# Design review: a nanobody against tetratricopeptide repeat protein 38

Target sequence: MAQTVGIAMCQAMIEYDQGNYDQAMELLYPLRYRIVDIGGSDAQRDLFNQLLIHTALKSDNKRHQKLGRCLLVERDSLRLDSPMTQRLQQTAMALHL

Starting nanobody, numbered sequentially along the chain: QVQLVESGGGSVQAGGSLRLSCAASGRTSSIAQVAWFRQAPGKERENVAVILSRSGRAYYAESVKGRFTISRDNAKNTVYLQMNSLKPEDTAVYYCAAIGPDPGSPPSRGIFDYWGQGTQVTVSS

Folding the sequences together gives this model.
Amino acid sequence: MAQTVGIAMCQAMIEYDQGNYDQAMELLYPLRYRIVDIGGSDAQRDLFNQLLIHTALKSDNKRHQKLGRCLLVERDSLRLDSPMTQRLQQTAMALHL
Amino acid sequence: QVQLVESGGGSVQAGGSLRLSCAASGRTSSIAQVAWFRQAPGKERENVAVILSRSGRAYYAESVKGRFTISRDNAKNTVYLQMNSLKPEDTAVYYCAAIGPDPGSPPSRGIFDYWGQGTQVTVSS
């Protein structure tokens, strides 16, 4: 279980570094609830959340882009006065999503 | 579904103000966020302001920050865009758009599910 999640995460980071955000998002999104299940810390879950949103917004896949904006609404509800949430919103607006 | 109707557009001199309204009807409880977009002829559509329905927090493009204010009146299911210190470069058709919490398949024209018809804003020098 942890090895399978680790492999998928590494593959997603490779795709992300190559600018293949559509492919990176397909690898990251299924891991969303599994990170919680394998005991990720609050900091690790937040780092994953940041990566997921940023990847979704940068993907040229419109379904991913919509998910990214939905995930930002969720993050806004859970994290008061977050500078990172503000930066992610600015990213979404700059991409005209 | 949800219907959005903009109003309040018109002509104004540079330095003036206008308030746009976006009235929502239908299943308005499904709206997670409302955005104002604008598009001048020959230019890309620009997202100028967003308001999140649950928190009420607002976000602005740098080009309008400090001059525009997005707000809502939940009793009227209406979102406003107060535009102050208007400049000729603010001339555009302004659209309100809304997205629900459901991440289903996005429309072909982007990720917002519902769009108004647009209202023209013209700022003369």
């Amino acid at each position: 279980m942890a090895q399978t999640v680790g492999i998928a995460m590494c593959q997603a980071m490779i795709e992300y570094d190559q600018g293949n955000y559509d492919q990176a998002m397909e690898l990251l999104y299924p891991l969303r609830y599994r990170i919680v299940d394998i005991g990720g810390s609050d900091a690790q879950r937040d780092l994953f959340n940041q990566l997921l949103i940023h990847t979704a917004l940068k993907s040229d896949n419109k379904r991913h882009q919509k998910l990214g904006r939905c995930l930002l609404v969720e993050r806004d509800s859970l994290r008061l006065d977050s500078p990172m949430t503000q930066r992610l919103q600015q990213t979404a607006m700059a991409l005209h999503l | 579904q949800v219907q959005l109707v903009e109003s309040g557009g018109g002509s104004v001199q540079a330095g003036g103000s206008l308030r746009l309204s976006c009235a929502a009807s239908g299943r308005t409880s499904s709206i997670a966020q409302v955005a104002w977009f604008r598009q001048a002829p020959g230019k890309e559509r620009e997202n100028v302001a967003v308001i999140l329905s649950r928190s009420g927090r607002a976000y602005y493009a740098e080009s309008v920050k400090g001059r525009f204010t997005i707000s809502r009146d939940n009793a009227k299911n209406t979102v406003y865009l107060q535009m102050n210190s208007l400049k000729p470069e603010d001339t555009a058709v302004y659209y309100c758009a809304a997205i629900g919490p459901d991440p289903g398949s996005p429309p072909s024209r982007g990720i917002f599910d519902y769009w108004g018809q647009g209202t023209q804003v013209t700022v003369s020098s």

All structures and effects on binding described here are computational judgments from a structure prediction model, not measurements.

## Step 1: I99L

I99, in the binder's CDR3, lay against target K66. With leucine there, predicted binding was essentially unchanged, and the starting design remained the current lead. L99 kept the K66 contact, although binder V50 lost touch with target M93. Either isomer could apparently cover the hydrocarbon part of the lysine side chain.

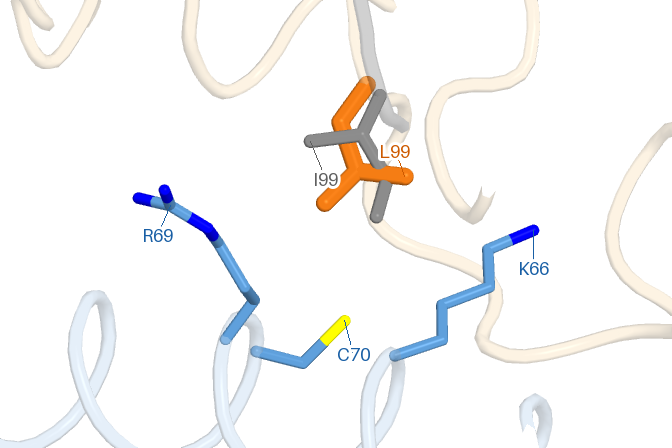
I99L beside target K66, R69 and C70, with the old side chain in gray, the new one in orange and target residues in blue. Dashes in these pictures mark polar contacts in a single prediction; the text goes by what most predictions agree on, which may be fewer bonds.

## Step 2: L52F/S53A

In CDR2, L52 rested on target V73 and D76, while S53 made no consistent contact. The modelled interface improved, and the double mutant became the current lead. F52 kept both of the leucine's partners and added target L72, whereas A53 stayed clear of the target. A larger ring covering more of this hydrophobic helix face is a plausible explanation, but neither mutation was tested alone.

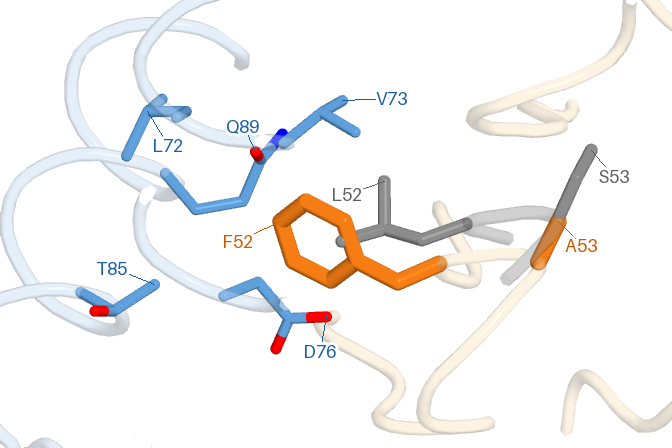
L52F/S53A with target L72, V73, D76, T85 and Q89.

## Step 3: R54H

R54 of CDR2 only grazed target S77. Its replacement by histidine was computed to be unfavorable and was dropped. H54 had no lasting contact, and other binder residues shifted: I99 moved from target K66 to R69, and Q33 gained contacts with V73 and the R69 backbone. These changes do not clearly explain the result, though losing a positive charge near the target's acidic D76 may have mattered.

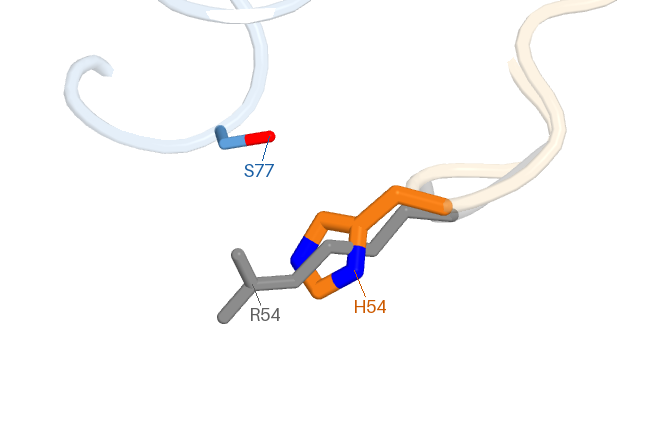
R54H next to target S77.

## Step 4: P103M

The CDR3 proline at 103 sat against target L67 and C70. Methionine reduced predicted binding, so the proline stayed. M103 kept both contacts and reached target L71, and binder P107 picked up target R63. Since the added contacts brought no benefit, the proline's value may have lain in restricting the backbone and holding the loop in shape.

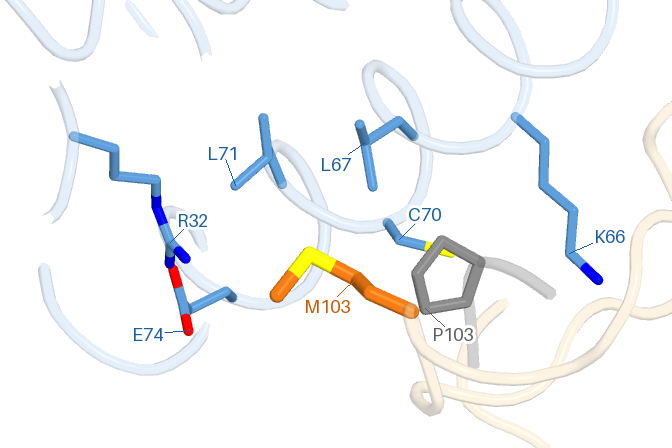
P103M among target R32, K66, L67, C70, L71 and E74.

## Step 5: Y59F/D113E

Y59 in CDR2 lay along target Q86 and Q89, and D113 in CDR3 formed a salt bridge with target K66. The double mutant was inferior by the score and was set aside. F59 and E113 preserved those interactions, but binder R57 lost its hydrogen bond to the target's D76 backbone, and binder P106 left target R63. Removing a hydroxyl or lengthening the acid may have disturbed the wider fit; this step could not separate the two.

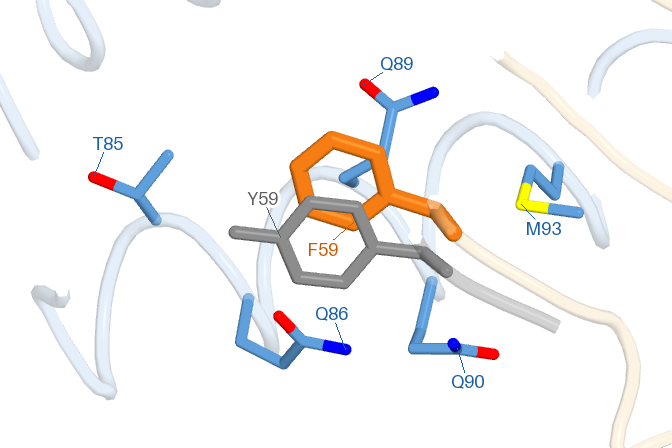
Y59F with target T85, Q86, Q89, Q90 and M93.

## Step 6: V50L

V50 in CDR2 touched target Q89 and M93. With leucine the modelled interface deteriorated, and valine was retained. L50 kept Q89 but lost M93, and binder F52 came away from target L72, although binder Q33 and I99 gained contacts with target V73 and R69, respectively. The longer side chain probably fitted this space poorly and displaced the neighboring hydrophobic contacts.

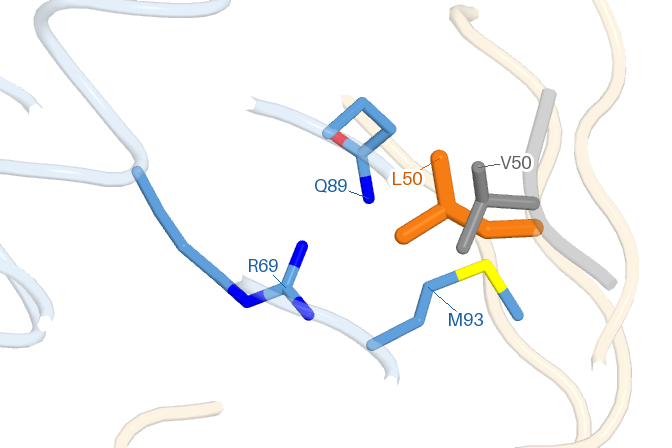
V50L near target R69, Q89 and M93.

## Step 7: R57K/P103S

R57 in CDR2 formed a salt bridge with target D76, hydrogen-bonded to the backbones of D76 and R79, and leaned on L80. In CDR3, P103 touched target L67 and C70. Predicted binding was sharply reduced, and neither mutation was kept.

K57 exchanged the arginine's network for a salt bridge with target D81, and S103 no longer engaged the target. Lysine cannot reproduce arginine's broad array of hydrogen-bond donors, and serine lacks proline's rigidity and nonpolar surface, so either mutation could have contributed.

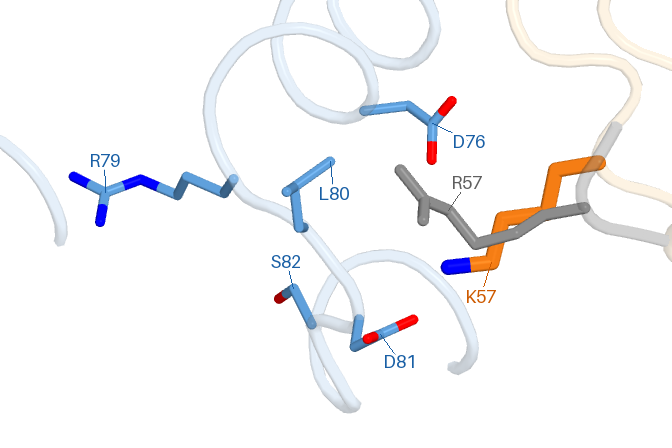
R57K alongside target D76, R79, L80, D81 and S82.

## Step 8: S55I

The hydroxyl-bearing S55 in CDR2 made a hydrogen bond to target D76. Isoleucine proved far inferior by the score and was rejected. I55 touched target S77 and L80 instead, while binder R57 lost its bond to the D76 backbone and binder P106 lost target R63. A bulky nonpolar group probably both deprived the D76 carboxylate of a partner and crowded the loop around it.

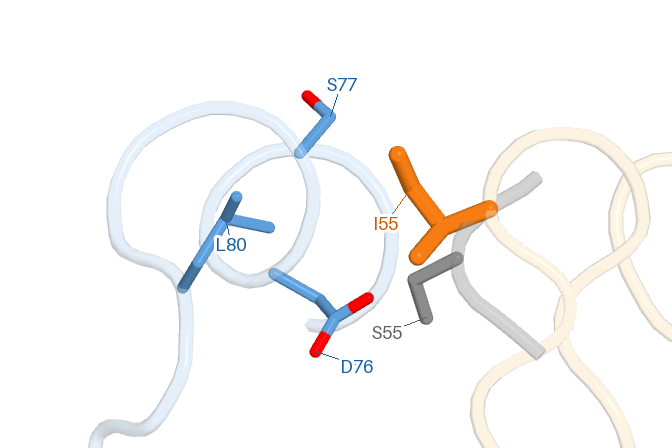
S55I with target D76, S77 and L80.

## Step 9: Q33I/G100T

Q33 in CDR1 hydrogen-bonded to target R69 and Q89, and G100 in CDR3 just brushed target C70. The pair was computed to be strongly unfavorable, leaving the current lead in place. The mutant could not be placed reliably on the target, so there were no new contacts to interpret. Isoleucine cannot make glutamine's side-chain hydrogen bonds, and a branched threonine might strain the loop, but the responsible mutation was not identified.

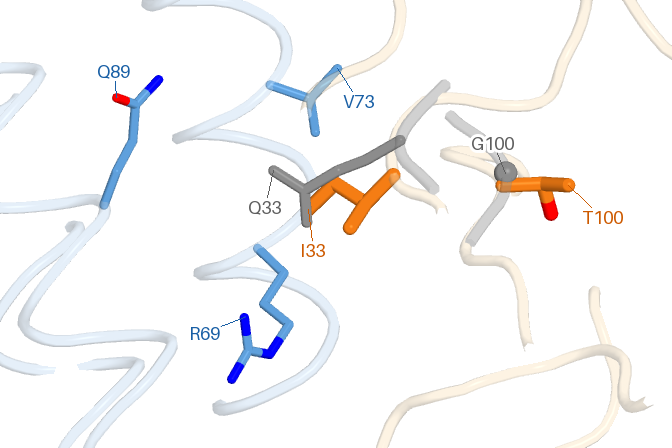
Q33I/G100T, with target R69, V73 and Q89 drawn.

## Step 10: I99Y

In the current lead, binder I99 still rested against target K66. Tyrosine reduced predicted binding and was not adopted. Y99 spread across target K66, R69, C70 and V73, and framework N47 gained hydrogen bonds to target H96 and L97. However, binder P103 lost target L67 and C70, and P106 lost R63. The ring seems to have made room for itself by pushing the middle of CDR3 away.

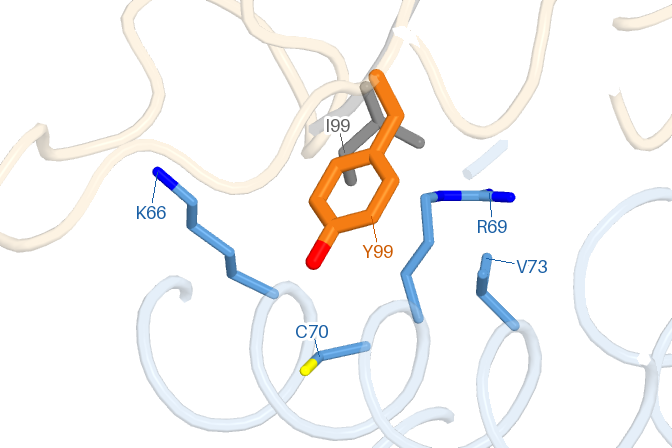
I99Y against target K66, R69, C70 and V73.

## Step 11: D113E

Binder D113, the salt-bridge partner of target K66, was now mutated alone. The modelled interface deteriorated severely, and aspartate stayed. No trustworthy binding arrangement emerged for the mutant. Because the charge was the same, side-chain length probably mattered, whether for the bridge or for the base of CDR3. Glutamate could therefore account for the loss in step 5, although the contacts do not explain why that double mutant suffered less and kept its bridge.

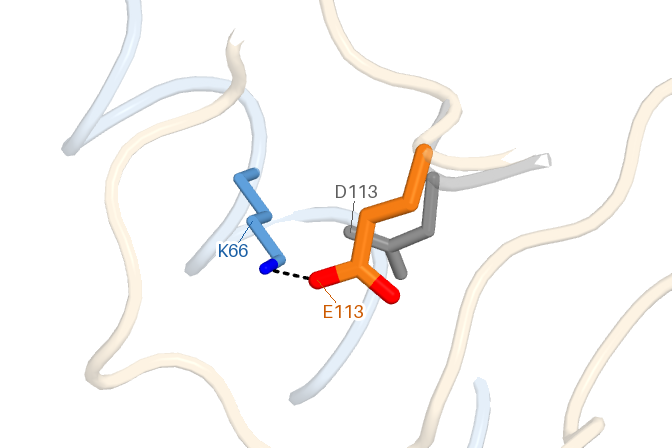
D113E and target K66.

## Step 12: F112Y

F112 in CDR3 lay against target R69. Adding a hydroxyl improved predicted binding, and F112Y joined L52F/S53A in the current lead. Y112 touched both R69 and target L97, while binder I99 gained R69 and I111 gained target K62. Some contacts disappeared: the hydrogen bonds from binder Q33 to R69 and from R57 to the D76 backbone, and the P106 contact with target R63. No hydrogen bond appeared for the new hydroxyl, so the benefit more likely came from a better seating of this end of CDR3.

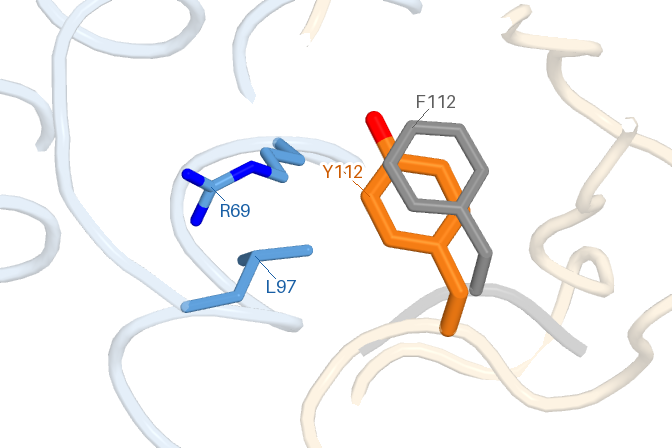
F112Y with target R69 and L97.

## Step 13: I99Y on the F112Y background

Binder I99 now touched both K66 and R69 of the target. On this background tyrosine was far inferior by the score, and isoleucine was kept. Y99 shifted to target C70 and V73, abandoning both basic residues, and binder I111 lost target K62. New contacts from binder Q33 to target V73, and from E46 and N47 to H96, evidently did not compensate. Together with steps 1 and 10, this suggested that the site accommodated a medium aliphatic side chain better than an aromatic ring.

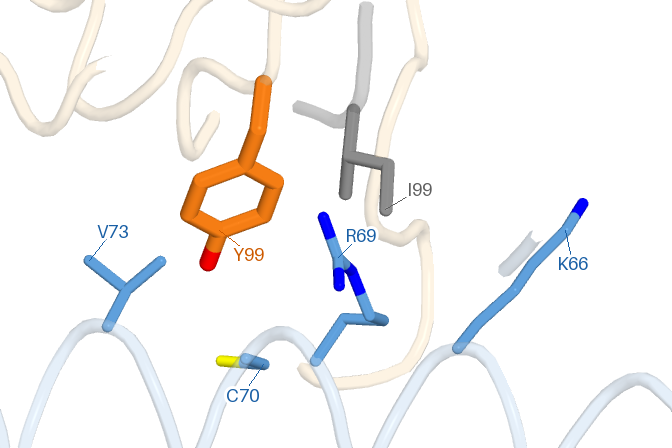
I99Y on the F112Y background, with target K66, R69, C70 and V73.

## Step 14: G100S

G100 in CDR3 had no persistent target contact in the current lead. Serine was computed to be favorable and was carried forward. S100 formed a hydrogen bond to target K66 through its backbone, so the side chain may have acted indirectly, steadying a flexible stretch in a suitable conformation. Glycine was thus not essential, though this did not settle whether the bulkier threonine of step 9 could fit.

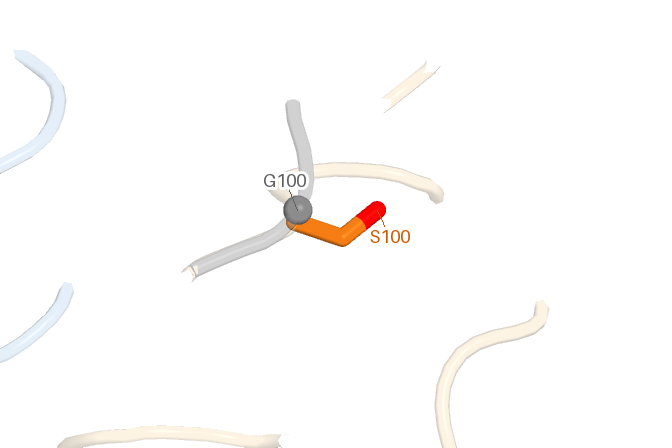
Close-up of G100S, with no target residue near enough to be drawn.

## Step 15: R57S

Binder R57 lay against target D76 and formed salt bridges with both D76 and D81. Serine left predicted binding about level, and the current lead kept its arginine. S57 gave up the salt bridges but hydrogen-bonded to D76. A positive charge was apparently dispensable here as long as D76 was engaged, which would also fit step 7, where lysine had turned toward D81.

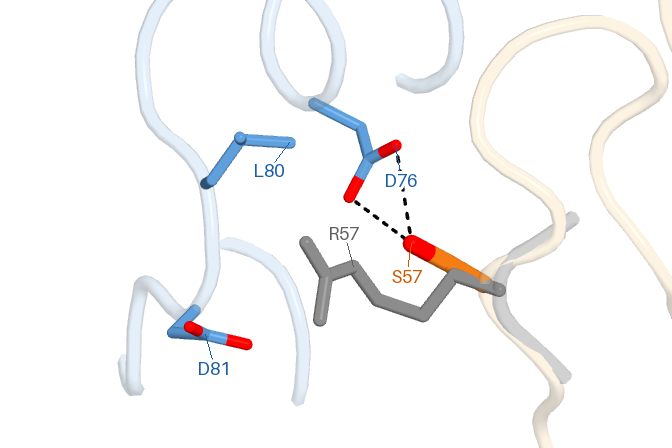
R57S near target D76, L80 and D81.

## Step 16: S105L

S105 in CDR3 made only glancing contact with target K66. The leucine variant was neither superior nor inferior by the score, and serine was retained. L105 was just as peripheral to K66, so its extra hydrophobic surface probably found little to bury.

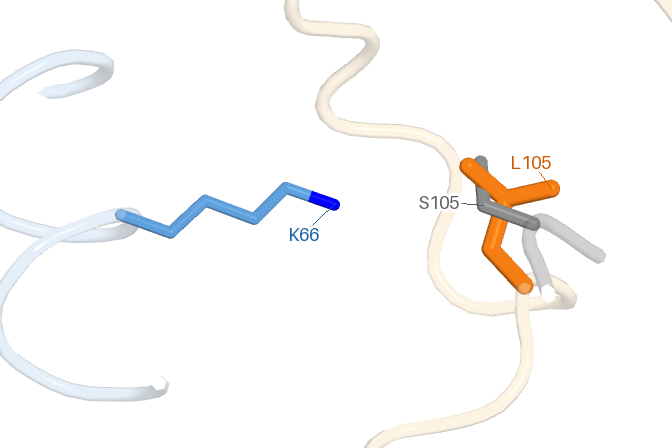
S105L beside target K66.

## The resulting design and what the target wants

The best design overall came from step 14 and carried L52F/S53A/G100S/F112Y. It was far superior to the starting nanobody by the score, and its interface was predicted with confidence.

Final sequence: QVQLVESGGGSVQAGGSLRLSCAASGRTSSIAQVAWFRQAPGKERENVAVIFARSGRAYYAESVKGRFTISRDNAKNTVYLQMNSLKPEDTAVYYCAAISPDPGSPPSRGIYDYWGQGTQVTVSS

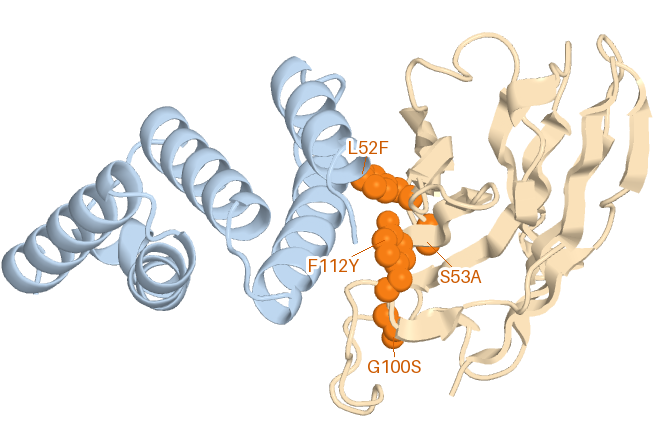
The whole final complex, with the target in pale blue, the binder in pale orange and side chains that differ from the start as orange spheres.

Around target K66 and R69, the predictions favored a closely fitted CDR3: a medium aliphatic residue at 99, serine at 100, tyrosine at 112 and the short acid D113 paired with K66. Binder I111, never mutated, spanned target K62, Q65, K66, R69 and L97.

On the CDR2 side, they favored a compact valine at 50 against target M93, and phenylalanine at 52, introduced together with A53, over L72 and V73. Target D76 called for polar partners: serine at 55 and either arginine or serine at 57. Binder Y59 also hydrogen-bonded to D76 in the final model. Untested framework contacts completed the interface, including F37 and W115 against target L97, E44 at H96 and the Y60 backbone at Q90.

The predictions argued against tyrosine at 99, leucine at 50, isoleucine at 55, glutamate at 113, histidine at 54 and methionine in place of P103. Q33I/G100T and R57K/P103S were strongly disfavored as pairs. Added bulk often made new local contacts while displacing existing ones, so the models favored side chains that extended the interface while leaving D76 and K66 well partnered.